The target was an AsnC family transcriptional regulator from Pseudomonadota, and the sequence used may represent one domain of it. The site combined a helical stretch, bearing both hydrophobic and charged side chains, with a neighboring strand and its flanking loops.

Target sequence: MLDPAKVGAGLTVFARVWFKTQDAEVTLRFAEAVRRFPEVMECYLTTGECDAVLRIVTADLHSYWRFQADHLTRIPSVLSVKTDVPMETLKRSYELPVR

The starting design was an 84-residue minibinder: NKYRKISIVLNAGSDILNFYRRNVGDDKKILEKALDNLLYFMDKYPDDGEKAIKEFVKSFIKYFSKKQQKIVYKIAKEAIKELN

Structure prediction before any mutation:
């Protein structure tokens, strides 16, 4: 596996997003906006505490905050964003468990 | 733990920057400098999130009206409370 820092993708963060309202149009517009951002690797609508969780990859923390300030928080449907910075990956698997 | 404290400081700074953008002005040069200052103080005080927040606010507070400054100080105080 390539070292993310050596290829300019040294930071992965998880952003928890709350929407201003809870309707289908808001979700559609958010999804459309997010699909245009190459920094967003994954985006899930969630049934828990927040409305969406994004996995975002940038070169570093400064690049992430620039992305959040310039793009993520400017999506009209977005009320607030909270960032979780994972400092170390303990496990990651792309292998599906056998059923 | 230390990772939770880093997130608290980052999120407080983000809330203040977004408050400026939505309520004062969407000036990219001011916002970029403010972001640079936030990250600078976090690097300077890696184990003192309270000081990092206080120094960031000190550097940015002049761009807010007195009424808006009360809101900025509230954001900062709540974040400092969470750091404990």

The target's helical stretch ran from L61 to R74, and its strand from L79 to D84. The binder's first helix reached both, while its second helix met the target around H62, W65 and R66. Each mutant was built on the best design so far, the current lead, and compared with it. All structures and outcomes here came from computation, and no affinity was measured.

## Mutant 1: D26P

D26P gave a predicted loss. In a binder loop, D26 had formed a salt bridge with the target's R74, whereas proline made no lasting contact. Losing the charge pair was the likely cost, though proline may also have constrained the loop.

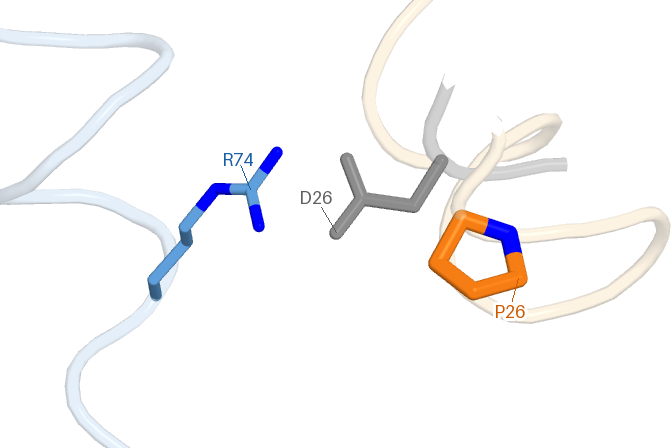
D26P beside the target's R74, with the old side chain in gray, the new one in orange and target residues in blue. In every panel, a dashed line is a polar contact in that particular model; the text follows the consensus of the predictions, so the two can differ.

## Mutant 2: L35I

L35I was predicted to bind far better and became the current lead. Leucine, in the binder's second helix, had rested against the target's W65 and R66. Isoleucine lay against W65 and A69, and a backbone hydrogen bond to W65 appeared. The two side chains are equally large but branch at different points, so the gain probably came from shape.

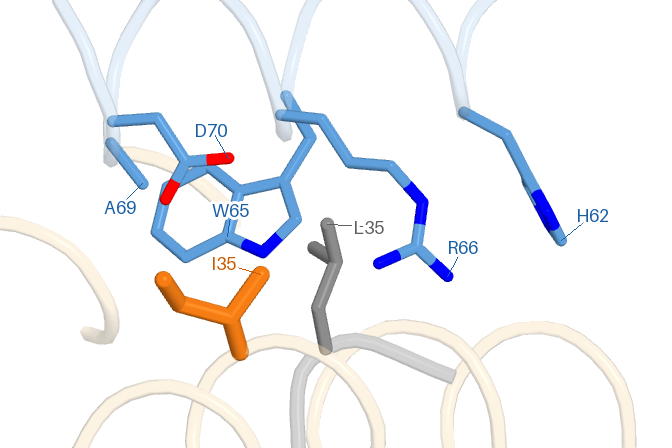
L35I among target residues H62, W65, R66, A69 and D70.

## Mutant 3: L39I+D43W

With L39I+D43W, the modelled interaction got much weaker. Both mutations lay in the binder's second helix. L39 had covered the target's H62, W65 and R66, but isoleucine reached only L61 and H62. D43's hydrogen bond to H62 vanished, and tryptophan found no stable partner. Binder S7 also lost a hydrogen bond to the target's T83 backbone, although binder N11 now leaned on T83. Either mutation could have been responsible.

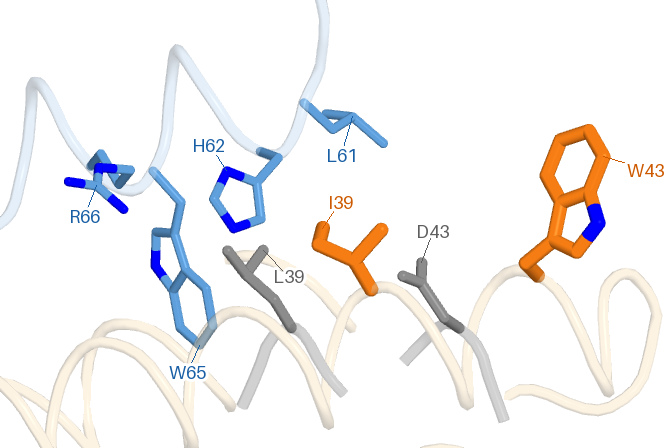
L39I+D43W with target residues L61, H62, W65 and R66.

## Mutant 4: R21W

The calculation disfavored R21W. R21, in the binder's first helix, had lain against the target's R74 despite their like charges. Tryptophan kept that contact without the repulsion, so the local chemistry did not explain the result. Nearby, binder R22 lost its hydrogen bond to the target's L79 backbone, and binder N18 gained one.

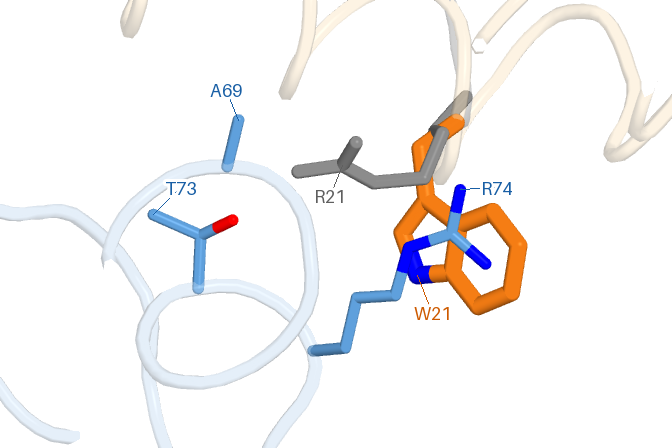
R21W near target residues A69, T73 and R74.

## Mutant 5: L17V+I35R

L17V+I35R had a negative predicted effect. L17, in the binder's first helix, had touched the target's W65, and the shorter valine fell out of contact. Arginine at binder position 35 kept isoleucine's contacts and added a salt bridge to the target's D70, but brought its charge close to the target's R66. Lost packing, repulsion or both may have outweighed the new bridge.

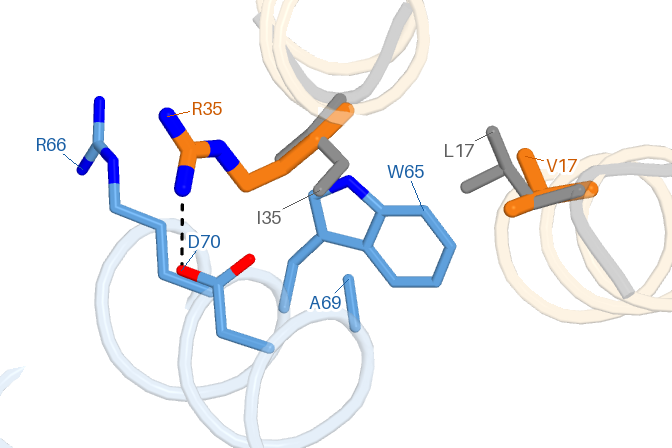
L17V+I35R with target residues W65, R66, A69 and D70.

## Mutant 6: L10A+S14D

L10A+S14D brought a large predicted loss. In the binder's first helix, L10 had nestled against the target's Y64 and W65, while S14 touched W65 and hydrogen-bonded to Q68. The mutant could not be placed reliably on the target, leaving its contacts unknown. Removing hydrophobic bulk and putting a charge beside tryptophan were both plausible causes.

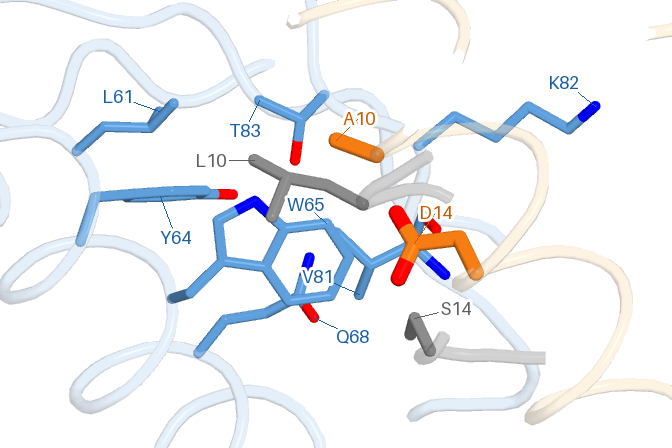
L10A+S14D with target residues L61, Y64, W65, Q68, V81, K82 and T83.

## Mutant 7: L38R

L38R was strongly disfavored by the calculation. From the binder's second helix, L38 had pressed against the target's W65. With arginine there, no trustworthy binding arrangement emerged. A long, charged side chain probably fitted poorly into this hydrophobic cluster.

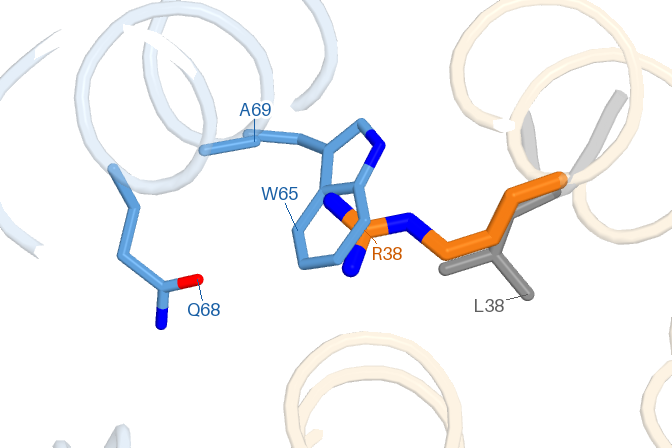
L38R, laid onto the earlier design's pose, near target residues W65, Q68 and A69.

## Mutant 8: R21S+L38I

R21S+L38I was predicted to bind far worse. Serine traded binder R21's packing against the target's R74 for a hydrogen bond to it, and isoleucine at binder position 38 still touched the target's W65. Contacts also shifted elsewhere: binder Y3 left the target's V85, binder I6 left L61, and binder L10 moved from Y64 to L61. This suggested a changed seating of the first helix, which could not be pinned on either mutation.

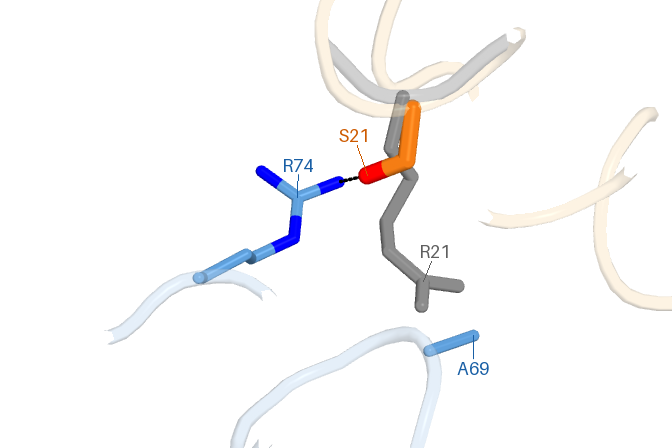
R21S near target residues A69 and R74, with the old binder laid onto the new pose.

## Mutant 9: L39H

The modelled interaction weakened sharply with L39H. Where the binder's leucine had spanned the target's H62, W65 and R66, histidine touched only H62, and binder D43 lost its hydrogen bond to that residue. Like isoleucine earlier, histidine missed W65 and R66, suggesting that leucine's particular shape mattered here.

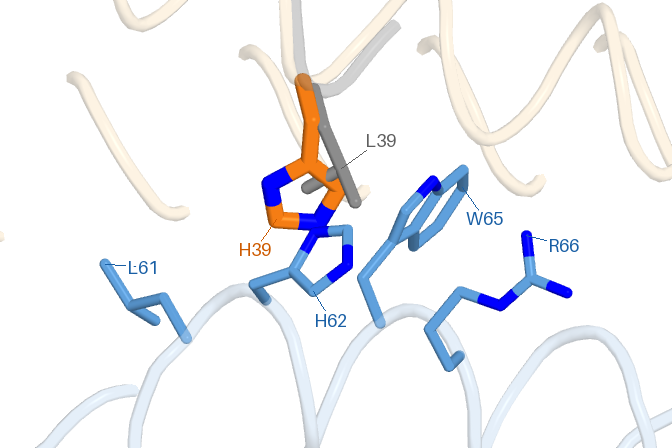
L39H with target residues L61, H62, W65 and R66.

## Mutant 10: I35T

I35T produced a predicted loss. Threonine retained the binder's backbone hydrogen bond to the target's W65 and its contacts with W65 and A69, so the partners alone offered no explanation. Threonine branches like isoleucine but is smaller and polar, and presumably covered this nonpolar patch less well.

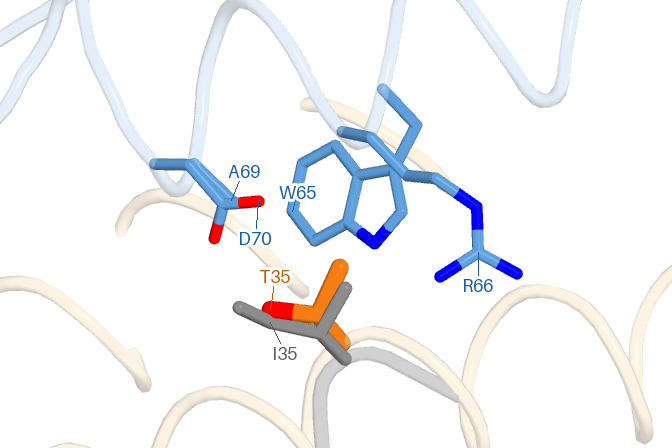
I35T beside target residues W65, R66, A69 and D70.

## Mutant 11: L10A

The predicted effect of L10A alone was strongly negative. Alanine removed most of the binder side chain that had met the target's Y64 and W65, and the complex again could not be modelled with confidence. L10A was thus enough to cause a large loss, leaving the effect of S14D unresolved.

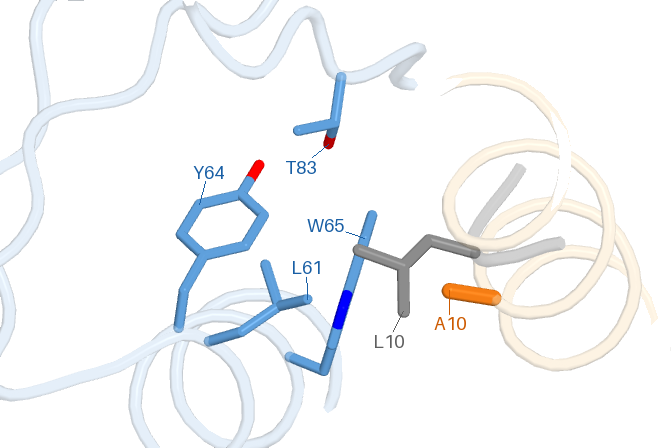
L10A with target residues L61, Y64, W65 and T83.

## Mutant 12: N1D

N1D left predicted binding essentially unchanged. At the binder's N-terminus, asparagine and aspartate both rested against the target's M87. Their shapes are similar, and the added charge seemed to matter little there.

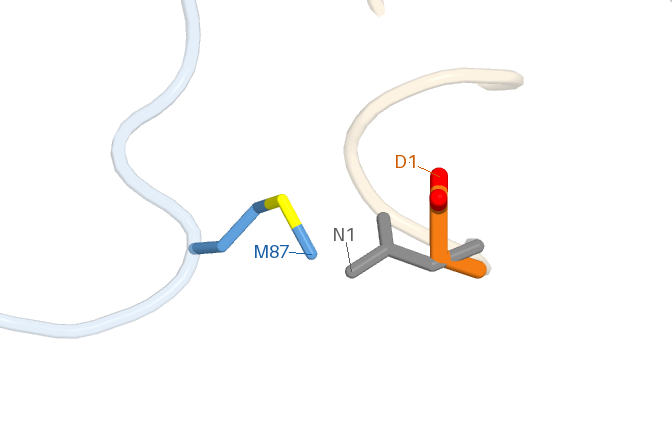
N1D next to the target's M87.

## Mutant 13: D36E

The calculation was roughly indifferent to D36E. Both acids formed a salt bridge from the binder's second helix to the target's R66, whose flexible side chain could presumably accommodate either length.

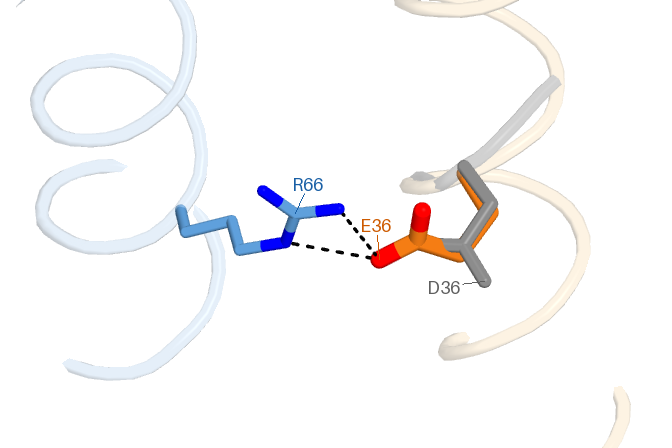
D36E beside the target's R66.

## Mutant 14: D43L

D43L led to a large predicted loss. Leucine could not reproduce binder D43's hydrogen bond to the target's H62 and made no consistent contact of its own. Extra packing elsewhere, including binder L10 against the target's L61, did not compensate. With tryptophan also having lost this contact, the position appeared to need a polar partner for the histidine.

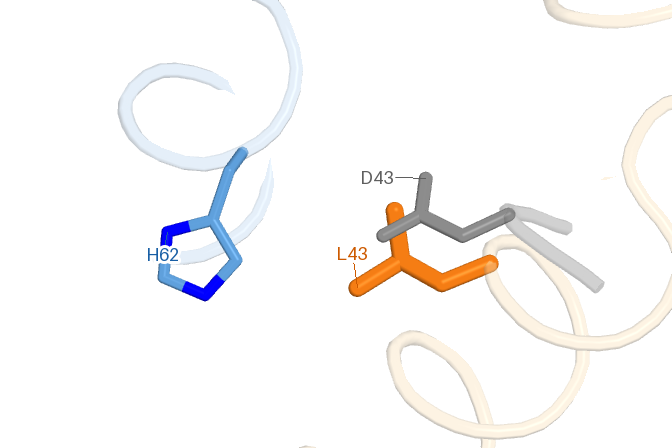
D43L near the target's H62.

## Mutant 15: L17F

L17F was predicted to bind better and joined L35I in the current lead. The binder's leucine had touched only the target's W65, while phenylalanine reached A69 too. Binder N18 also gained packing and a hydrogen bond with the target's T73, and binder L10 reached T83. The larger ring probably filled space that leucine left open, consistent with valine's loss of contact here.

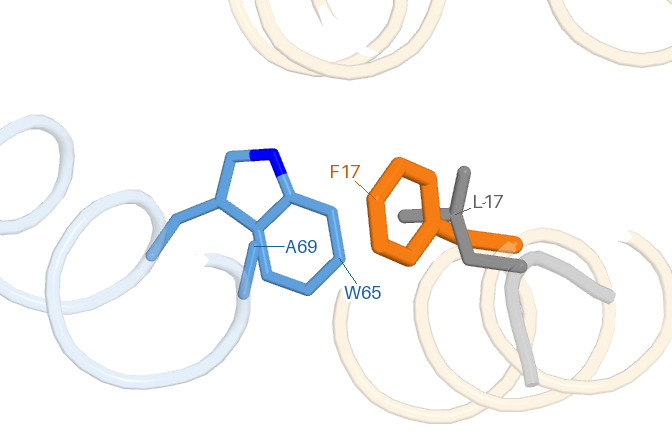
L17F against target residues W65 and A69.

## Mutant 16: N18L+L31I

N18L+L31I gave a predicted gain, and both mutations entered the current lead. In the binder's first helix, leucine gave up N18's hydrogen bond to the target's T73 but stayed against that residue. Position 31, in the second helix, only grazed the target's R74 before and after, while binder E32 gained a salt bridge to the target's R66. Better nonpolar packing or that new bridge may have helped, but neither mutation was tested alone.

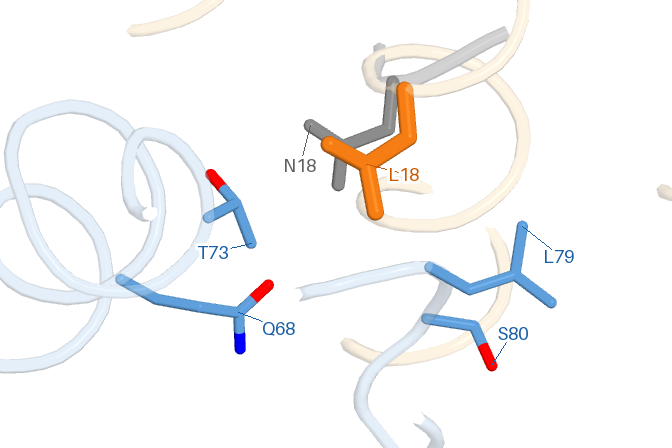
N18L with target residues Q68, T73, L79 and S80.

## What this target wants

The best design carried L17F+N18L+L31I+L35I. It had a confidently modelled interface and was predicted to bind far better than the start.

Final sequence: NKYRKISIVLNAGSDIFLFYRRNVGDDKKIIEKAIDNLLYFMDKYPDDGEKAIKEFVKSFIKYFSKKQQKIVYKIAKEAIKELN

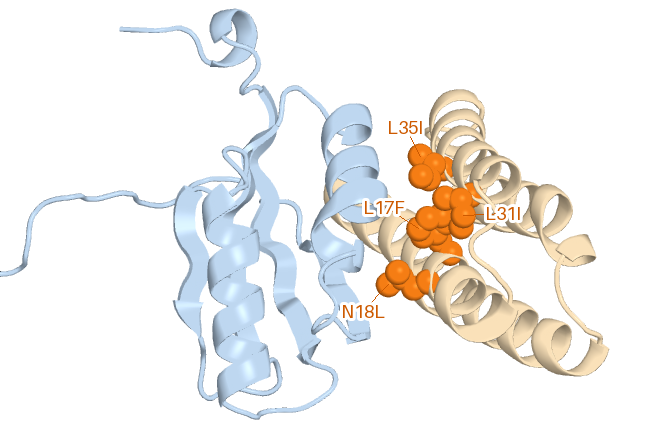
The final complex, with the target in pale blue, the binder in pale orange and side chains that differ from the start as orange spheres.

The predictions favored well-fitted hydrophobic side chains around the target's W65 and its neighbors: leucine at binder positions 10, 38 and 39, phenylalanine at 17 and isoleucine at 35. Leucine at 18, against the target's T73, was favored as a pair with isoleucine at 31.

Around that core, they favored keeping binder D43 against the target's H62, and binder D26 and R21 by the target's R74. Either acid at binder position 36 served the target's R66. Binder S7, N11, D15 and R22 made polar contacts along the target's strand and adjoining loop, but were never varied.

The calculations disfavored shrinking binder L10, putting polar or charged residues into the hydrophobic cluster, and replacing D43 with a nonpolar residue. Even leucine and isoleucine were not interchangeable, so shape needed choosing position by position.